# Varying a minibinder against the GliP carrier domain

The target is the carrier domain of the nonribosomal peptide synthetase GliP from Aspergillus fumigatus.

Target sequence: RRLVGILQREMATCLGVSLDEFPCSVSFFEAGGDSIQAWRLSRQLKRVGLEVPICNIFDHPTAQDLAQRLYRQV

Starting minibinder: SSRIRIQLDIADFYFKNPEPIESPEEGVELLEDTLDVMKEAAKTDSEEEVRRSARRLLEILDIAEGNSDEKIREGAREVRKRLEEFVPQ

The predicted pose of the binder on its target:
Amino acid sequence: RRLVGILQREMATCLGVSLDEFPCSVSFFEAGGDSIQAWRLSRQLKRVGLEVPICNIFDHPTAQDLAQRLYRQV
Amino acid sequence: SSRIRIQLDIADFYFKNPEPIESPEEGVELLEDTLDVMKEAAKTDSEEEVRRSARRLLEILDIAEGNSDEKIREGAREVRKRLEEFVPQ
């Protein structure tokens, strides 16, 4: 499954930017995300079946890094 | 746990800053999610830590119950009822 692509898409949607303008290596927060938007992202990820605690988003703020963190989990 | 602490910080900021809430439903969802995160944290946190978190959430609920939007006020009252059933004061 393309977990990085899912995260990238959801992050871009949360930020209101096109997927083309949000590479998987760009920090959610450097792209304009704040802590409230991080909570919104966590809720949206849960709706699509991904349990992502908000602290993981702060610790791994790119789609690439977050995907690696989640891939290591069961 | 750090998850409930971060969640409480976000909820506190949300209701203390009068910037536009995206919708009343979002505000209620944040309160409900905060209670859910607290219930999960209670599985591993000490009784004292759970009571401290509950007191923080009660303070946030006090702020939300003063919100200008009736849906937010009603949602906050319902979350307070559920919190008090979970951690009796």

All structures and binding outcomes here are computational predictions; none comes from an experiment.

## Round 1: I10K

I10, on the binder's first helix, rests against the target's S35, W39 and I54. How does I10K look for binding?

Result: Poor; predicted binding deteriorates sharply, and the starting design remains the parent, the best design so far. The variant has no reliably modelled pose. Lysine probably brings a charge into a largely nonpolar patch that cannot compensate for burying it.

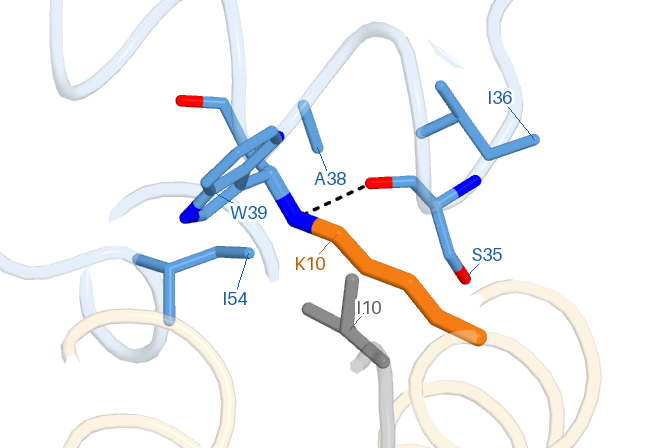
Binder substitution I10K, with the old side chain in gray, the new one in orange, and target residues S35, I36, A38, W39 and I54 in blue. Throughout, dashed lines are the polar contacts of just the one model drawn; the text follows the consensus of the predictions, so the two can differ.

## Round 2: I10Y

I10Y puts an aromatic ring at the same spot, beside the target's S35, W39 and I54. Claim: this variant binds better than the parent. Agree or disagree?

Result: Disagree; it is predicted to bind far worse, so I10 stays. Again no convincing complex emerges, which suggests that the space is too tight for a large, rigid ring with a polar tip.

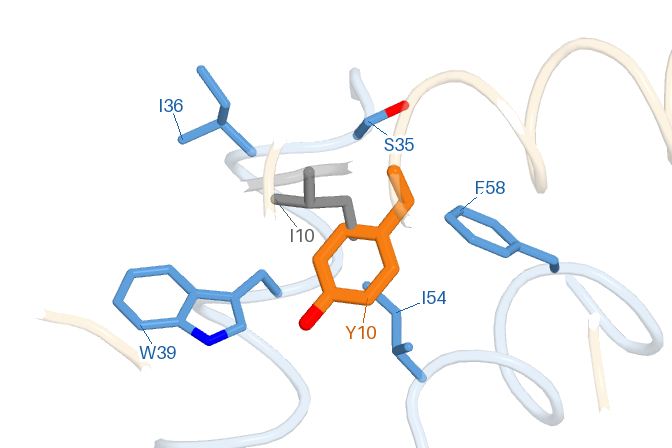
Binder substitution I10Y among target residues S35, I36, W39, I54 and F58.

## Round 3: L30M

L30, on the binder's second helix, leans on the target's W39. Does L30M retain, exceed or fall short of the parent's binding?

Result: It exceeds it in the prediction and becomes the new parent. M30 still meets W39, while the binder's I10 loses its contact with that ring. Methionine is unbranched and flexible, so it may fit the flat indole better than leucine while keeping the contact hydrophobic.

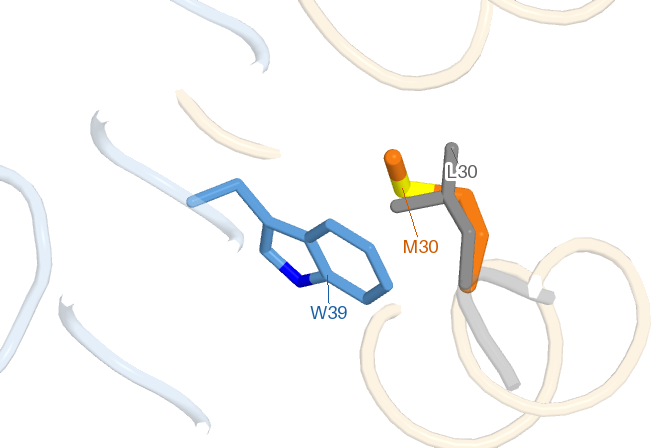
Binder substitution L30M beside the target's W39.

## Round 4: P20Q+E26W

The binder's loop residue P20 touches the target's I36 and hydrogen-bonds through its backbone to R40. E26, on the binder's second helix, lies against the target's W39 and forms a salt bridge with R40. How does P20Q+E26W look for binding?

Result: Poor; computed binding drops steeply, and neither substitution is kept. The variant cannot be placed on the target with confidence. Trading a salt bridge for a bulky ring is a plausible cause, but this round cannot separate the two changes.

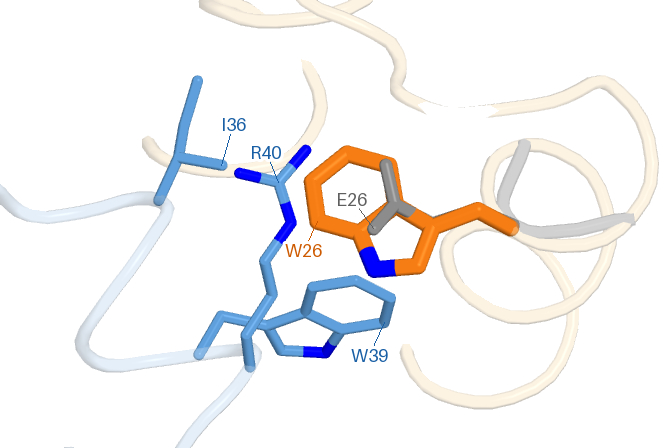
E26W, with the variant laid onto the parent's pose, near target residues I36, W39 and R40.

## Round 5: M30Q

The binder's M30 sits against the target's W39, and M30Q offers a polar side chain of similar length. Claim: this variant is a better binder than the parent. Agree or disagree?

Result: Disagree; it is expected to bind far worse, and M30 stays. No dependable pose is found. Since the two side chains are close in size, the likely problem is an amide where W39 favors a nonpolar neighbor.

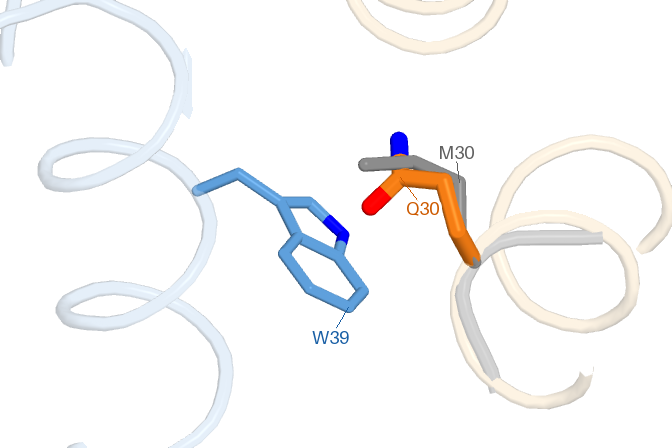
M30Q, with the variant superimposed on the parent's pose, next to the target's W39.

## Round 6: E26D

The binder's E26 contacts the target's W39 and pairs with R40. E26D keeps the charge on a side chain one carbon shorter. Does it retain, exceed or fall short of the parent's binding?

Result: It falls far short in the prediction and is dropped. D26 keeps the salt bridge but no longer reaches W39. In the binder's loop, P20 loses its backbone hydrogen bond to R40, and E22 stops packing against that arginine. Charge alone seems insufficient: glutamate's length probably lets it serve W39 and R40 together.

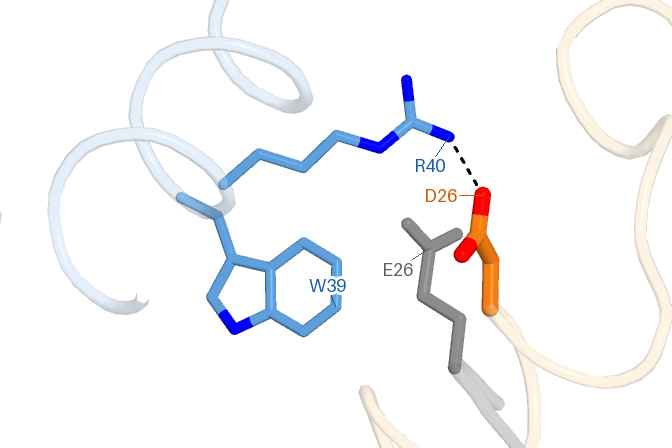
Binder substitution E26D with target residues W39 and R40.

## Round 7: Y14I

Y14, on the binder's first helix, lies against the target's I36. How does Y14I look for binding?

Result: Poor; modelled binding is much weaker, so Y14 stays. I14 makes no lasting contact with the target. Isoleucine is hydrophobic, but it apparently cannot span the gap that the tyrosine ring crosses.

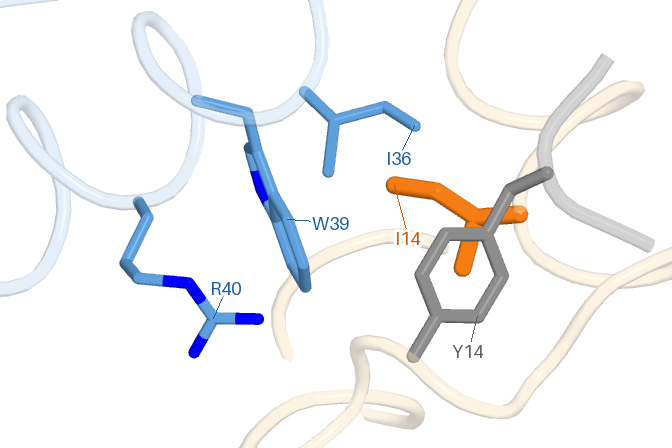
Binder substitution Y14I near target residues I36, W39 and R40.

## Round 8: D33M

D33, on the binder's second helix, hydrogen-bonds to the target's W39 and forms a salt bridge with R43. Claim: D33M binds better than the parent. Agree or disagree?

Result: Disagree; predicted binding is far worse, and D33 is retained. M33 rests on W39, but both polar interactions vanish, and the binder's E29 loses its contact with W39. The indole NH and the nearby arginine probably need an acceptor and a negative charge, which nonpolar contact does not replace.

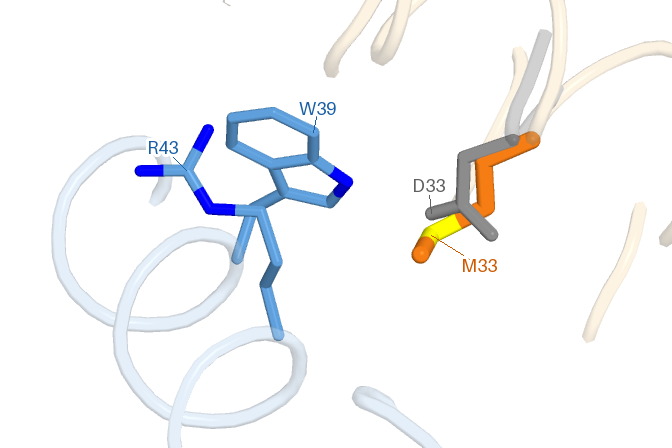
Binder substitution D33M beside target residues W39 and R43.

## Round 9: E22Y

E22, in the binder's loop, lies along the target's R40 and forms a salt bridge with it. Does E22Y retain, exceed or fall short of the parent's binding?

Result: It retains about the same computed binding, and the parent is unchanged. Y22 only grazes R40, and the binder's P20 loses both its contact with the target's I36 and its hydrogen bond to R40. The contacts do not explain why these losses cost so little, though the salt bridge from position 22 appears dispensable.

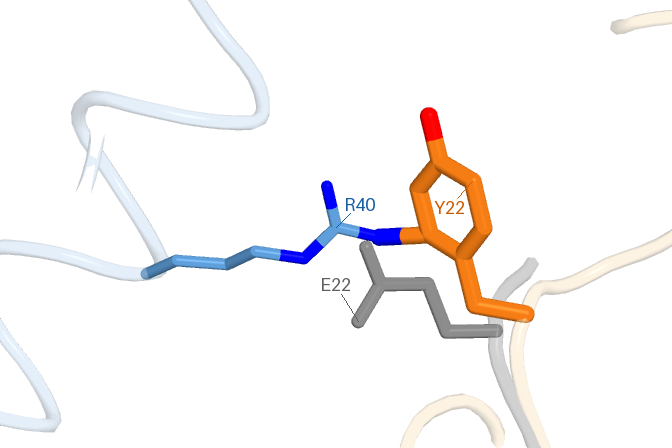
Binder substitution E22Y next to the target's R40.

## Round 10: R3Q+E22R

R3, early in the binder's first helix, touches the target's P53 and C55, while the binder's E22 pairs with the target's R40. How does R3Q+E22R look for binding?

Result: Promising; predicted binding improves, and the double variant becomes the parent. Q3 keeps the contacts with P53 and C55 and adds hydrogen bonds to the target's backbone at I54 and C55. R22 lies against R40, bringing like charges close. The glutamine's hydrogen bonds may outweigh that repulsion, but neither substitution is tested alone, so the gain belongs to the pair.

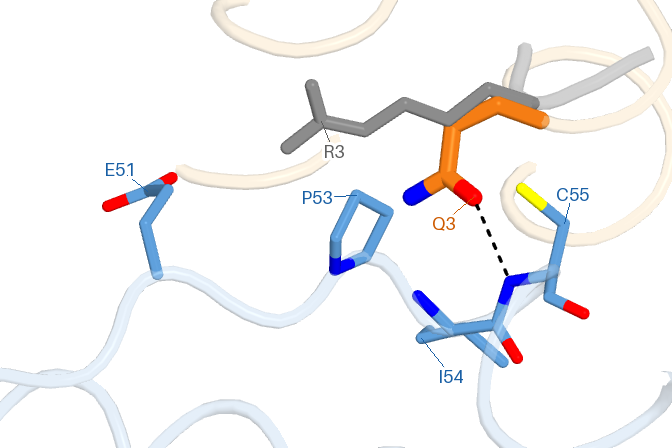
Binder substitution R3Q among target residues E51, P53, I54 and C55.

## Round 11: S2R

S2, at the start of the binder's first helix, only brushes the target's C55. Claim: S2R is a better binder than the parent. Agree or disagree?

Result: Disagree; it is predicted to be about equal and is not carried forward. R2 forms a salt bridge with the target's D59, while the binder's Q3 stops packing against C55. The new ion pair may be worth little at the rim of the interface, where water competes for both charges.

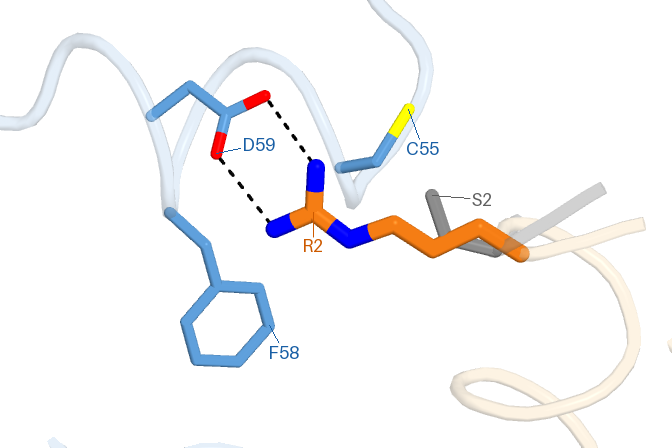
Binder substitution S2R with target residues C55, F58 and D59.

## Round 12: P20N

In the binder's loop, P20 touches the target's I36 and makes a backbone hydrogen bond to R40. Does P20N retain, exceed or fall short of the parent's binding?

Result: It exceeds it, as modelled, and becomes the parent. N20 makes the same contacts, so they do not account for the gain. One possibility is that removing proline's ring lets the loop settle with less strain.

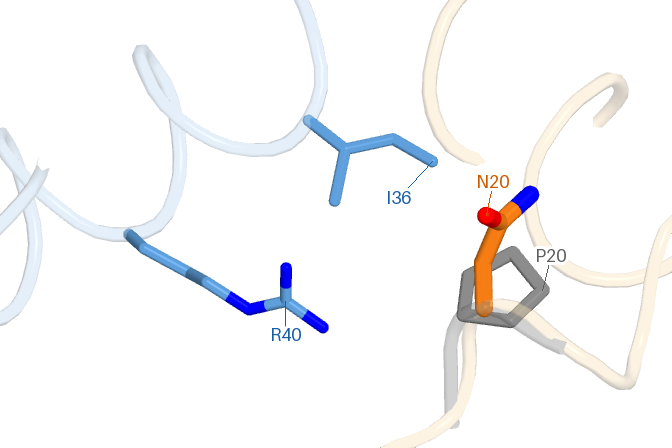
Binder substitution P20N beside target residues I36 and R40.

## Round 13: S2R

The parent now carries N20, and its S2 still has only glancing contact with the target's C55. How does S2R look for binding in this background?

Result: Unremarkable, with predicted binding essentially unchanged, so S2 stays. R2 again pairs with the target's D59, this time with no contact lost elsewhere. That strengthens the inference that this salt bridge adds little.

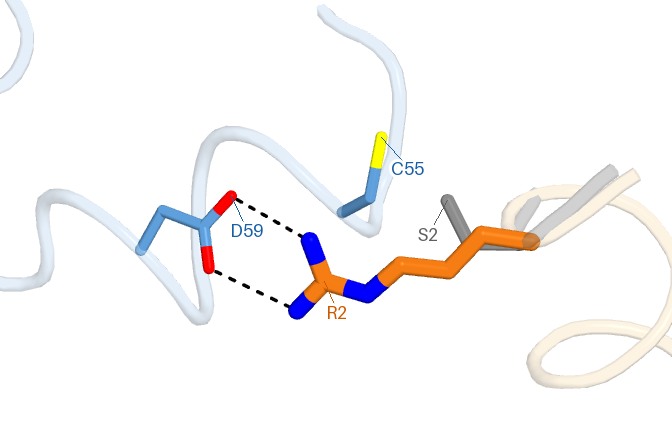
Binder substitution S2R near target residues C55 and D59.

## Round 14: M38L

M38, on the binder's second helix, has no consistent contact with the target. Claim: M38L binds better than the parent. Agree or disagree?

Result: Disagree; computed binding is about equal, and M38 remains. L38 does not engage the target either. A conservative hydrophobic swap away from the interface probably leaves the binding surface as it is.

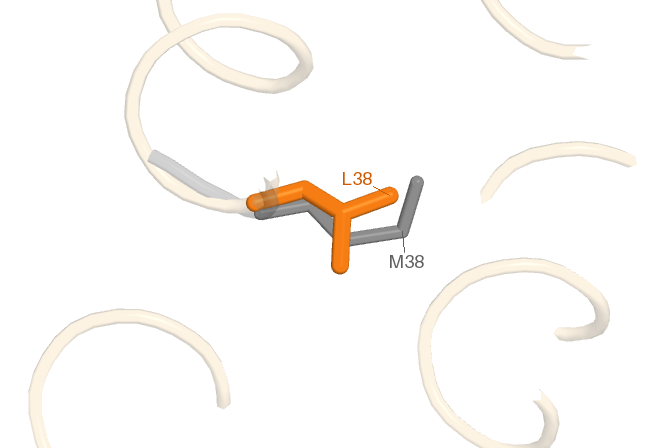
Binder substitution M38L, with no target residue close enough to be drawn.

## Round 15: E26R

E26R reverses the charge of the binder residue that rests on the target's W39 and pairs with R40. Does this variant retain, exceed or fall short of the parent's binding?

Result: It is predicted to fall far short, and E26 stays. No trustworthy bound pose emerges. Repulsion from R40 is a likely contributor, along with the lost fit of glutamate. The binder accommodates arginine at loop position 22 beside the same R40, perhaps because a loop can adjust more easily than a helix.

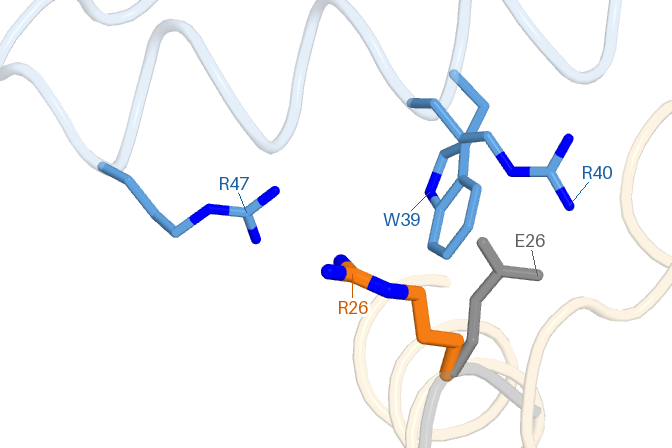
E26R, with the variant overlaid on the parent's pose, near target residues W39, R40 and R47.

## Round 16: Q3L+M30Y

The binder's Q3 touches the target's P53 and C55 and hydrogen-bonds to the backbone of I54 and C55. The binder's M30 rests on the target's W39. How does Q3L+M30Y look for binding?

Result: Poor; modelled binding deteriorates greatly, and the pair is discarded. L3 touches P53, I54 and C55 but makes no hydrogen bonds to them. Y30 still meets W39, while the binder's I10 loses contact with the target's I54. The missing hydrogen bonds, crowding by tyrosine, or both could be responsible.

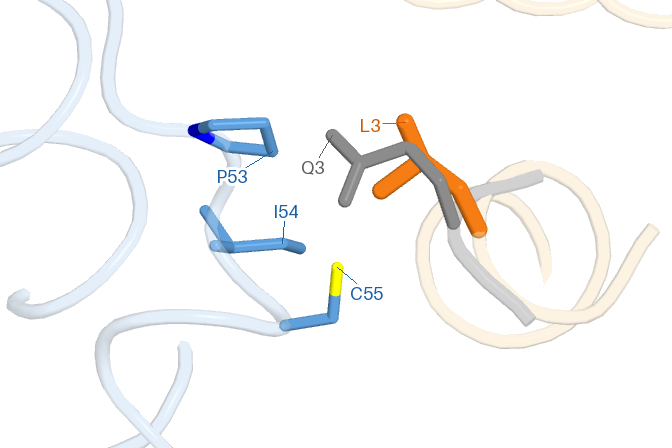
Binder substitution Q3L with target residues P53, I54 and C55.

## Round 17: I10V

In the current parent, I10 contacts the target's S35, I36 and I54. I10V trims it by one carbon. Claim: this variant binds better than the parent. Agree or disagree?

Result: Disagree; expected binding is about equal, and I10 is kept. V10 stays against S35 and I36 but no longer reaches I54. Set beside lysine and tyrosine, valine suggests that being compact and nonpolar matters more here than that particular contact.

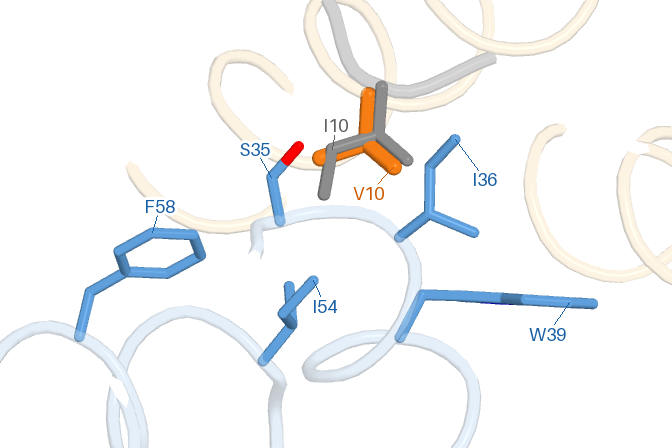
Binder substitution I10V among target residues S35, I36, W39, I54 and F58.

## The best design and what the target wants

The best design is the parent from round 12. It carries R3Q+P20N+E22R+L30M and is predicted to bind far better than the start.

Final sequence: SSQIRIQLDIADFYFKNPENIRSPEEGVEMLEDTLDVMKEAAKTDSEEEVRRSARRLLEILDIAEGNSDEKIREGAREVRKRLEEFVPQ

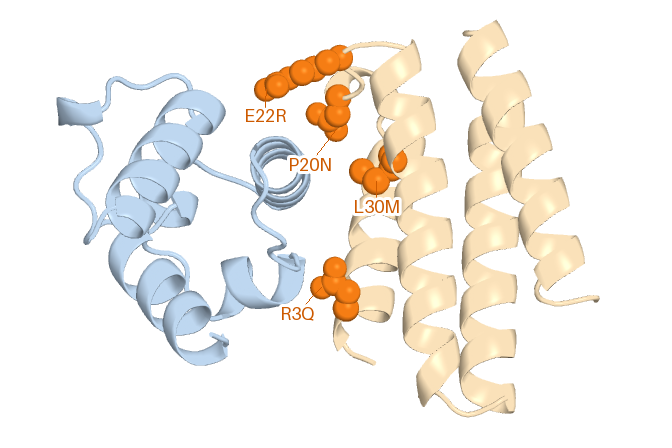
The whole final complex, with the target in pale blue, the binder in pale orange, and side chains that differ from the start as orange spheres.

The predictions favor a binder that surrounds the target's W39 with both nonpolar and acidic side chains. On the binder's second helix, that means methionine at 30, aspartate at 33 to engage the target's W39 and R43, and glutamate at 26, long enough to reach both W39 and R40. The binder's E29 adds salt bridges to the target's R43 and R47, though it is never varied.

On the binder's first helix, the predictions favor isoleucine or valine at 10 and the reach of tyrosine at 14. Glutamine at 3 hydrogen-bonds to the target's backbone, although its benefit is seen only together with E22R. The binder's I6 and F13 supply further hydrophobic contacts whose importance is untested. In the loop, asparagine is preferred to proline at 20, while position 22 accepts quite different side chains. The substitutions tried at binder positions 2 and 38 make little difference.

The predictions disfavor lysine or a bulky ring at binder position 10, a shorter side chain at 14, shortening or charge reversal at 26, a polar amide at 30, and a nonpolar replacement for the acid at 33.